The surface this binder covers on the CdiI immunity protein domain-containing protein from Polyangiaceae is made of helices and neighbouring loops, with aromatic side chains set among many acidic ones. The binder is a helical minibinder of 92 residues. All structures and effects on binding described here come from computer modelling, not from measurement.

Target sequence: MVKTQLAAIRRLCADLGLPEGGPYTQDWAYELPEEFRSEAHFYRYVDAYQNAAYGDLERQVLVELTLDVVNDLMQRDGGTGEAAWSTLATVIRRHPGLHRDQVEYWASFDADLEDAFTLTPLVRELWNELYGA

Starting binder sequence: SDDSPEAVIALLRLLRELARAVEGESEEVVEELKAIIQRAMELRNRVQKSGGEEARKEFFEEVAEQLEELQKDVKSQSVRDKILRIINAARR

In silico complex, binder last:
């Protein structure tokens, strides 16, 4: 069966009870309503990542979602955000090659830190750990 | 410039961060930013639908222009600085 990122999103939405976004997958994580961006939901998504039935595409989508949610949590509550980030970094370390593109995106190396995301300083540290020489 | 679909979503994420930063401003500033974000999402939908370079340029130009108008009503220097950085990102 040929699998797509859209199919992975639809599967995760069905399994986790999340709303599907529009027809374009790049917006799905951004458009996820506030009620699904809580600390409790973040840990639900981390638990879902461990599901042996999920493949690379589901795991990539889950990391995209959890990066966006942790960035939001950091803005709301730094302590909650830092704990969530520590957990997410551990998840990413399990499959660094799989998540390289998402880590690079949030590291935002083409921007100065003051122009980048709240999460960017921590993501740059992880990038250097995983992909640096 | 970097007007790819990834750049569009990145700017929207920066606008969401700005929404948190303006919480200490007047209700008028908060409501103006909400309207800017709503309009930005409408323009993003056109970018997604058309995929054309013109729609992407319109997105970045209009967001930058609306943020310039918002900045006139903002009192906090740190918020004004954040707005300026987002404007510069949109025009890069």
């Amino acid at each position: 069966m040929v699998k797509t990122q859209l199919a992975a999103i639809r599967r995760l939405c069905a399994d986790l009870g999340l709303p599907e976004g529009g027809p374009y997958t790049q917006d799905w994580a951004y458009e996820l309503p506030e009620e699904f961006r809580s600390e409790a939901h973040f840990y639900r998504y981390v638990d879902a990542y461990q599901n042996a039935a999920y493949g690379d595409l589901e795991r990539q989508v889950l990391v995209e979602l959890t990066l966006d949610v942790v960035n939001d949590l950091m803005q709301r509550d730094g302590g909650t955000g830092e704990a969530a980030w520590s957990t997410l970094a551990t998840v990413i370390r399990r499959h660094p090659g799989l998540h390289r593109d998402q880590v690079e995106y949030w590291a935002s190396f083409d921007a100065d830190l003051e122009d980048a995301f709240t999460l960017t300083p921590l993501v740059r540290e992880l990038w250097n750990e995983l992909y640096g020489a | 410039s970097d007007d790819s679909p990834e750049a569009v979503i990145a700017l929207l994420r920066l606008l969401r961060e700005l929404a948190r930063a303006v919480e200490g401003e007047s209700e008028e500033v908060v409501e103006e930013l909400k309207a800017i974000i709503q309009r930005a999402m409408e323009l993003r939908n056109r970018v997604q639908k058309s995929g054309g370079e013109e729609a992407r340029k319109e997105f970045f130009e209009e967001v930058a222009e609306q943020l310039e108008e918002l900045q006139k009503d903002v009192k906090s220097q740190s918020v004004r600085d954040k707005i300026l950085r987002i404007i510069n990102a949109a025009r890069r």

Each variant is made from the running best and compared with it. Edited positions always belong to the binder.

Problem: What does Arg16Gln + Arg85Asp do to the starting design?

Solution: The pair is predicted to be severely damaging, and the variant has no reliable placement. Arg16, in helix 1, had touched target Tyr30, hydrogen-bonded to its backbone and formed a salt bridge with target Asp68. Arg85, in helix 4, had bonded to the backbone of target Glu114. Removing two positive charges and adding a negative one probably suits this acidic surface poorly.

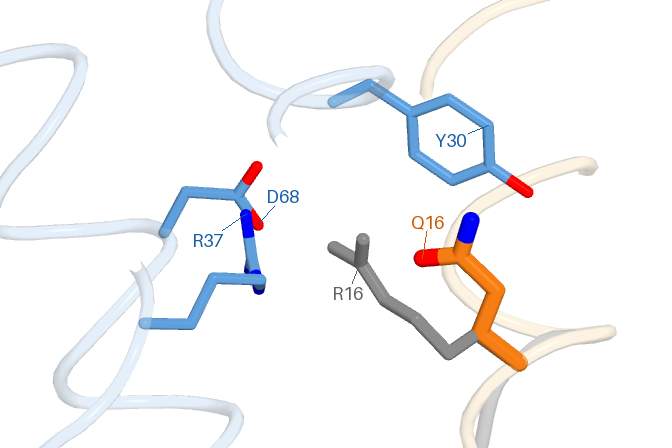
Arg16Gln overlaid on the earlier pose near target Tyr30, Arg37 and Asp68, with the old side chain gray, the new one orange and target residues blue. These views use one predicted model apiece and draw its polar contacts as dashes; the description keeps to bonds found in a majority of the models.

Problem: How does Arg13Phe + Lys49Arg fare?

Solution: It underperforms badly in silico, with no dependable pose. Arg13 in helix 1 had rested against target Tyr30, Trp106 and Phe117 while pairing with Asp68 and hydrogen-bonding to Tyr105. Phenylalanine can make neither polar link. Lys49 in helix 2 only grazed target Tyr24, so position 13 is the likelier cause, though it is not tested alone.

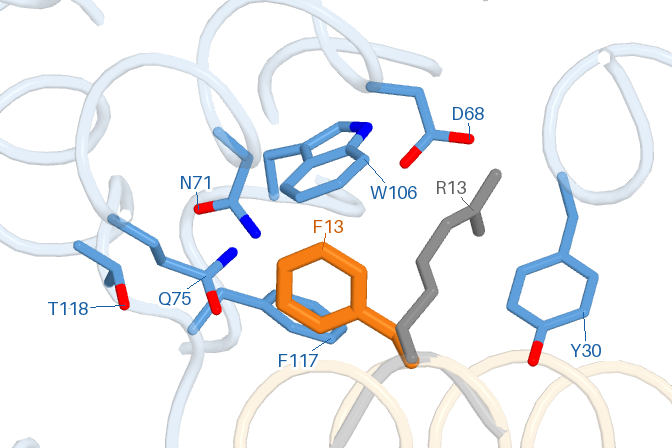
Arg13Phe overlaid on the earlier pose among target Tyr30, Asp68, Trp106 and Phe117.

Problem: What follows from Ala10Arg + Gln48Tyr?

Solution: This variant is predicted to be advantageous and becomes the running best. In helix 1, Ala10 simply touched target Phe117, whereas Arg10 hydrogen-bonds to target Ser108 and the backbone of Asp115. In helix 2, Tyr48 keeps glutamine's contact with target Tyr24 and its hydrogen bond to Asp27, and also lies against Gln26 and Asp27. Both larger side chains engage more of the target's loops, so either may contribute.

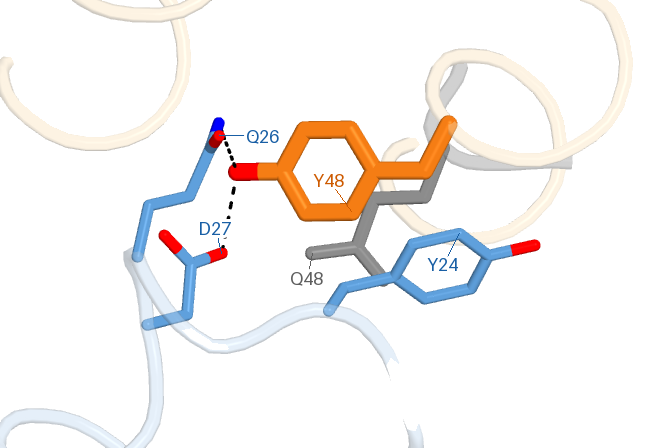
Gln48Tyr beside target Tyr24, Gln26 and Asp27.

Problem: What happens with Arg10Lys + Glu17Arg?

Solution: The variant underperforms in silico. Lys10 still bonds to target Ser108 and touches Phe117, but misses the Asp115 backbone. Glu17 in helix 1 had hydrogen-bonded to target Asn71 and to both side chain and backbone of Thr118. Arg17 trades these for a bond to the backbone of target Ala116, and binder Leu14 loses touch with Phe117. The thinner hydrogen-bond network may explain the decline.

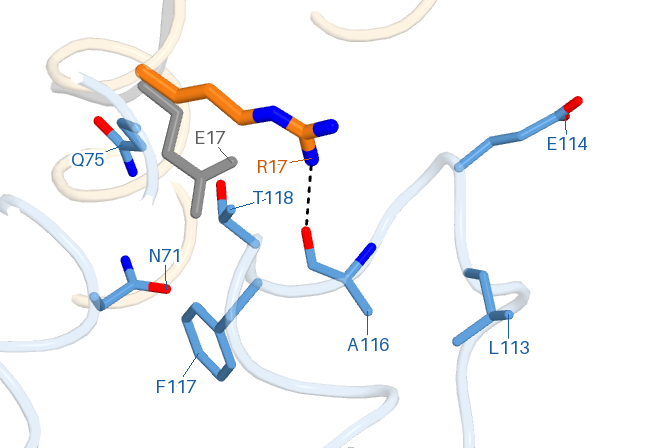
Glu17Arg near target Asn71, Gln75, Ala116 and Thr118.

Problem: How does the design respond to Leu12Gln + Arg44Ser?

Solution: Heavy damage is predicted, and the binder finds no convincing position. Leu12 in helix 1 had lain against target Tyr30, also bonding to it through its own backbone. Arg44 in helix 2 had formed salt bridges with target Asp27 and Glu31. Glutamine offers the ring a less hydrophobic partner and serine has no charge, so both edits plausibly weaken one patch.

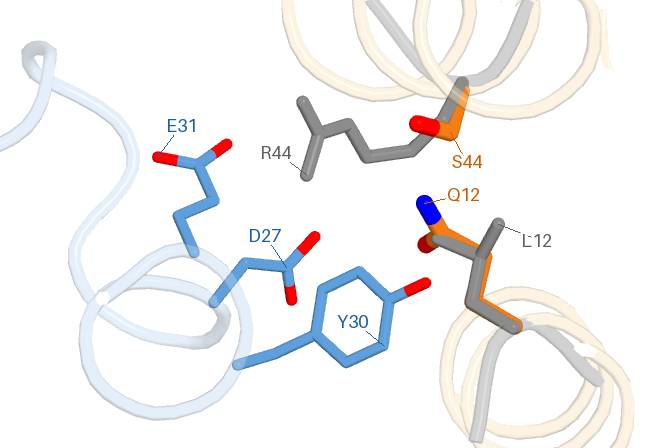
Leu12Gln + Arg44Ser overlaid on the earlier pose by target Asp27, Tyr30 and Glu31.

Problem: What is the effect of Leu12Arg + Leu14Ala?

Solution: It falls far short of the running best in silico, and its pose is uncertain. These helix 1 leucines had contacted target Tyr30 and Phe117, respectively. Making one charged and shortening the other probably removes hydrophobic support from both rings, though their shares cannot be separated.

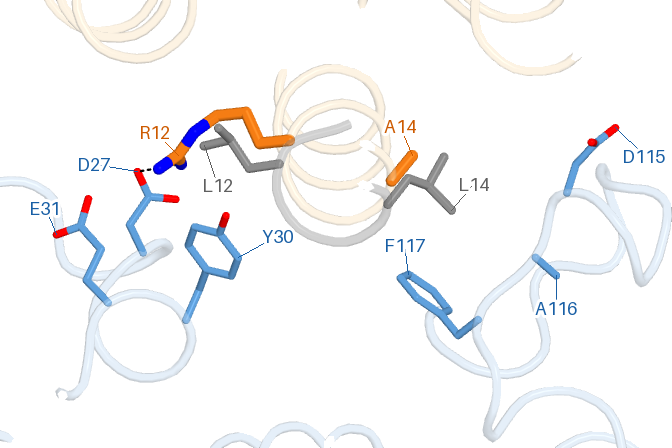
Leu12Arg + Leu14Ala with target Tyr30, Phe117 and their neighbours.

Problem: Where does Ile37Asn + Arg85Lys leave the design?

Solution: The edits are predicted to be strongly damaging. Ile37 in helix 2 only brushed target Tyr30, and Asn37 makes no lasting contact. Lys85 still touches target Glu114 but lacks arginine's bond to that backbone and its salt bridge with Asp115. Charge alone may be insufficient here, although a polar residue at 37 could also unsettle the binder's own packing.

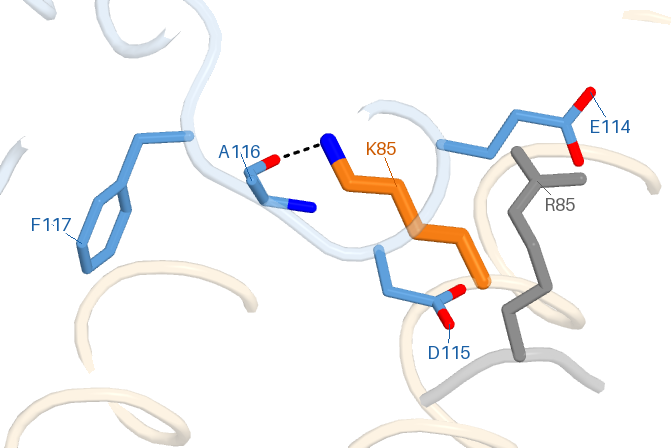
Arg85Lys by target Glu114, Asp115, Ala116 and Phe117.

Problem: What comes of Arg10Glu + Arg44Ile?

Solution: The variant underperforms by a wide margin in silico and adopts a different pose. Glu10 leaves target Ser108 and Asp115 and ends up against Tyr24, near the like charges of Asp27 and Glu31. Ile44 has no persistent contact where arginine had paired with those two acids. Once more, making the binder more negative seems ill suited to this surface.

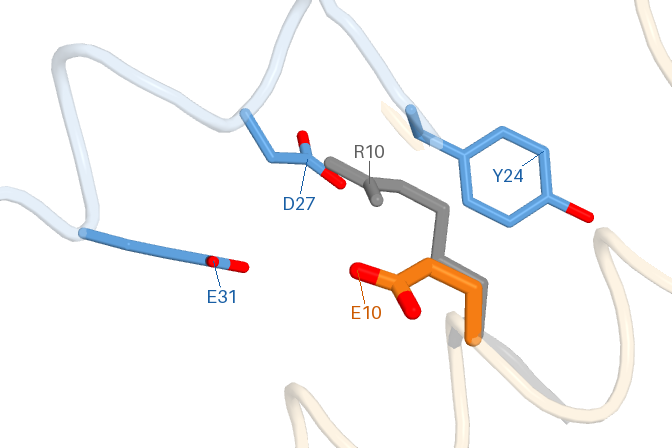
Arg10Glu near target Tyr24, Asp27 and Glu31, with the old binder overlaid on the new pose.

Problem: What does Arg85Tyr do on its own?

Solution: This edit is predicted to be highly damaging. Tyr85 keeps none of arginine's contacts with target Glu114 and Asp115, and the pose shifts. Helix 1 suffers too: binder Arg10 loses its bond to the Asp115 backbone, while Ile9 and Leu12 each lose a link to target Tyr30. Arg85 therefore appears to help position the whole binder.

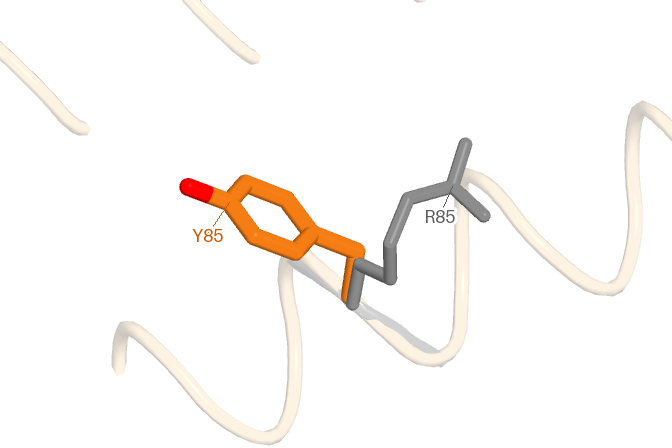
Arg85Tyr with the old binder overlaid on the new pose and no target residue near enough to draw.

Problem: How does Ala89Ile compare?

Solution: It outperforms the running best in silico and takes its place. Ala89 in helix 4 had no regular contact, but the larger isoleucine reaches target Asp115, probably filling space at the interface's edge. Elsewhere, binder Met41 gains contact with target Glu31, and binder Asn45 with target Tyr24.

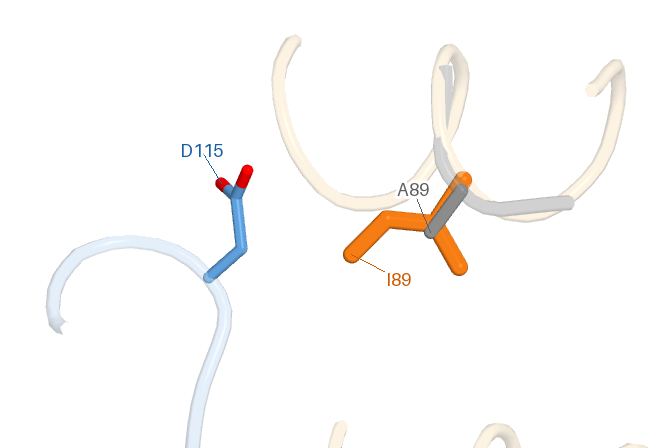
Ala89Ile next to target Asp115.

Problem: What is the result of Gln77Glu?

Solution: The edit is predicted to be tolerated, with little change, and is not carried forward. Neither side chain at this helix 4 position stays in touch with the target, which probably explains why the added negative charge matters so little.

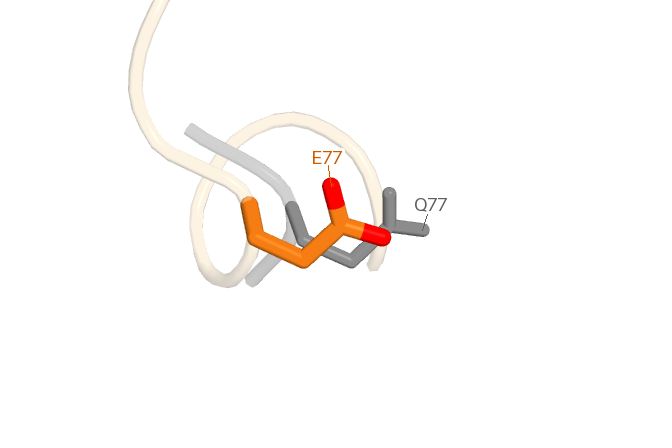
Gln77Glu, with no target residue within drawing range.

Problem: How does Glu6Lys + Leu14Gly perform?

Solution: In silico, it underperforms severely. Position 6 in helix 1 touches target Tyr105 with either side chain, but Gly14 gives up leucine's contact with target Phe117. Binder Arg10 also loses its bond to the Asp115 backbone, and Arg13 its packing against Tyr105. Glycine removes hydrophobic surface and tends to loosen helices, making it the more plausible cause.

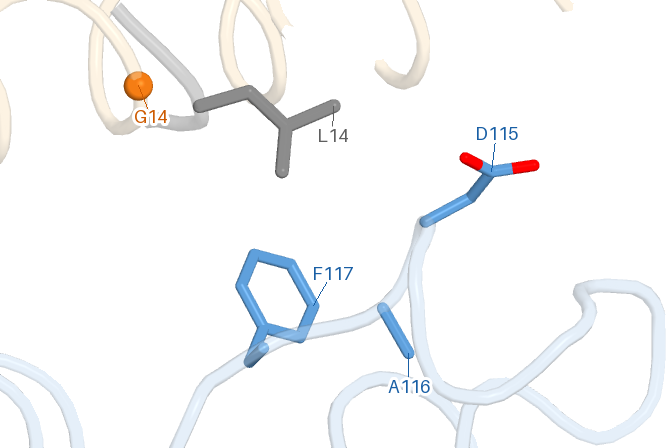
Leu14Gly near target Asp115, Ala116 and Phe117.

Problem: What do we get from Arg44Lys + Tyr48Asn?

Solution: The pair is predicted to be tolerated, roughly matching the running best, which stays in place. Lys44 preserves the salt bridges with target Asp27 and Glu31. Asn48 covers less than tyrosine, but still touches target Tyr24 and hydrogen-bonds to Asp27, adding bonds to Gln26 and, through its backbone, Tyr24. These helix 2 positions seem to accept substitutes that maintain the polar links.

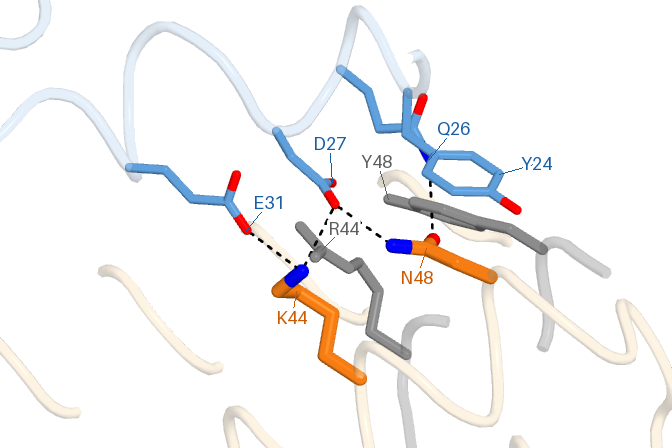
Arg44Lys + Tyr48Asn among target Tyr24, Gln26, Asp27 and Glu31.

Problem: What changes with Arg20Phe + Ala21Met?

Solution: The combination is predicted to be advantageous and becomes the running best. Arg20 in helix 1 had salt bridges with target Glu34 and Asp72 but sat close to the like charge of target Arg76. Phe20 lies against Asp72, Gln75 and Arg76, and the packing and relief from repulsion may outweigh the lost bridges. Position 21 makes no sustained target contact before or after, though methionine could act within the binder.

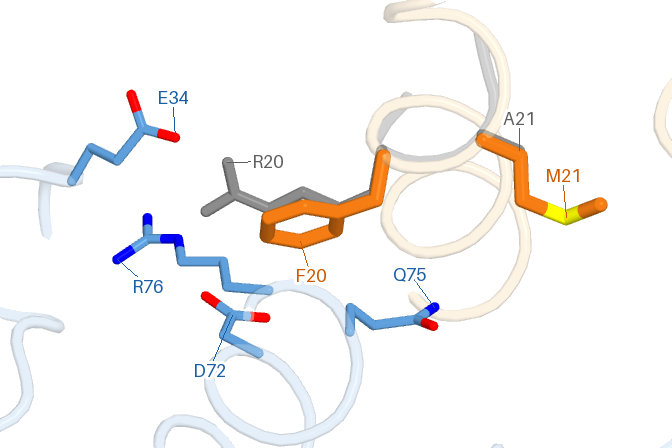
Arg20Phe + Ala21Met near target Glu34, Asp72, Gln75 and Arg76.

Problem: What does Tyr48Ser do by itself?

Solution: It underperforms in silico. Tyr48 had touched target Tyr24, Gln26 and Asp27 and hydrogen-bonded to the latter two. Ser48 retains only the Tyr24 contact, and binder Asn45 loses its own contact with that ring. Serine is probably too short to reach Asp27, which glutamine, tyrosine and asparagine all bond to.

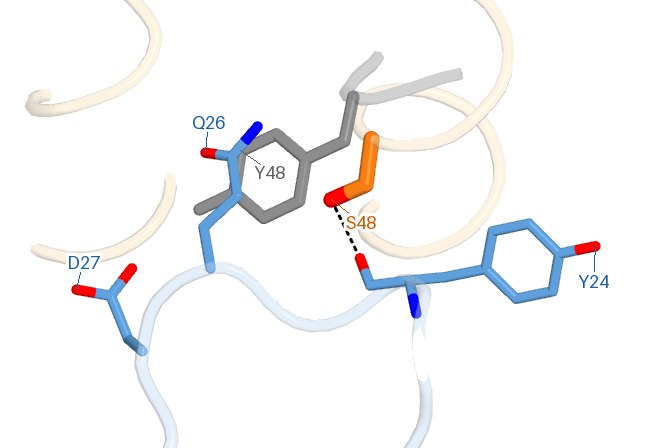
Tyr48Ser beside target Tyr24, Gln26 and Asp27.

Problem: How does Glu17Asp + Tyr48Ser turn out?

Solution: This pair is predicted to be damaging. Ser48 loses the same contacts as before. The shorter Asp17 keeps the bond to target Asn71 and gains one to Gln75, but no longer reaches Thr118 or Phe117. Because Tyr48Ser underperforms alone, the effect of aspartate remains unclear.

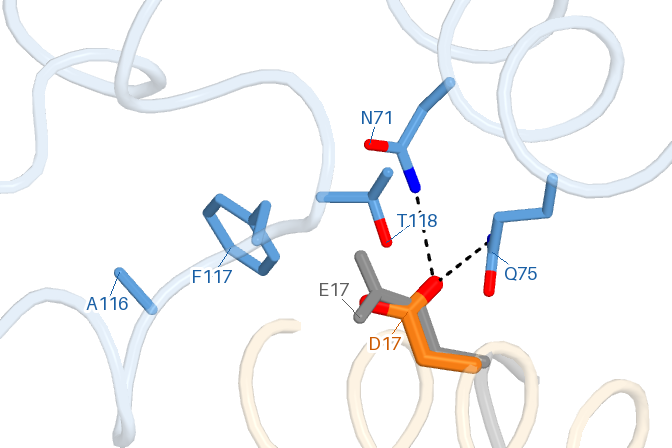
Glu17Asp among target Asn71, Gln75, Phe117 and Thr118.

The overall best carries Ala10Arg + Arg20Phe + Ala21Met + Gln48Tyr + Ala89Ile. It far outperforms the starting design in silico, and its interface is predicted with confidence.

Final binder sequence: SDDSPEAVIRLLRLLRELAFMVEGESEEVVEELKAIIQRAMELRNRVYKSGGEEARKEFFEEVAEQLEELQKDVKSQSVRDKILRIINIARR

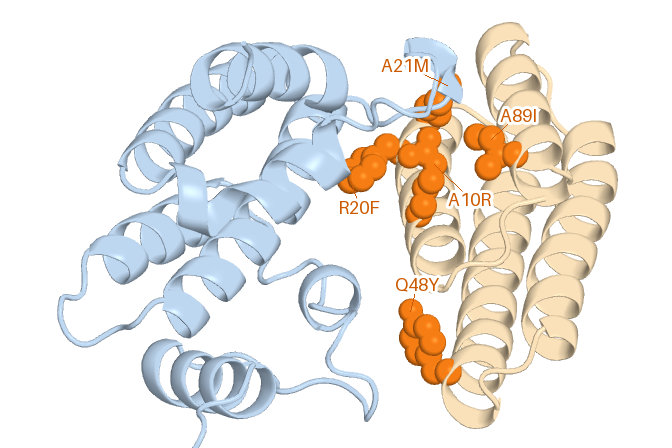
The final complex, with the target pale blue, the binder pale orange and side chains that differ from the start as orange spheres.

The predictions favor a binder whose helix 1 carries the centre of the interface. Hydrophobic Leu12 and Leu14 meet target Tyr30 and Phe117, Arg13 and Arg16 combine aromatic contact with salt bridges, and Arg10 and Glu17 hydrogen-bond to the target loop around Asp115 and Thr118. An uncharged ring at 20 appears to suit target Arg76. Most of these preferences are inferred from paired edits.

On the flanks, the predictions favor arginine or lysine at 44 for target Asp27 and Glu31, and a side chain at 48 that can hydrogen-bond to Asp27. Arginine at 85 and isoleucine at 89 suit the target's Glu114 and Asp115 patch. They argue against replacing Arg85, putting serine at 48, shrinking the helix 1 leucines or making them polar, and removing positive charges that face the target's acids, except where a target arginine crowds the site, as at position 20.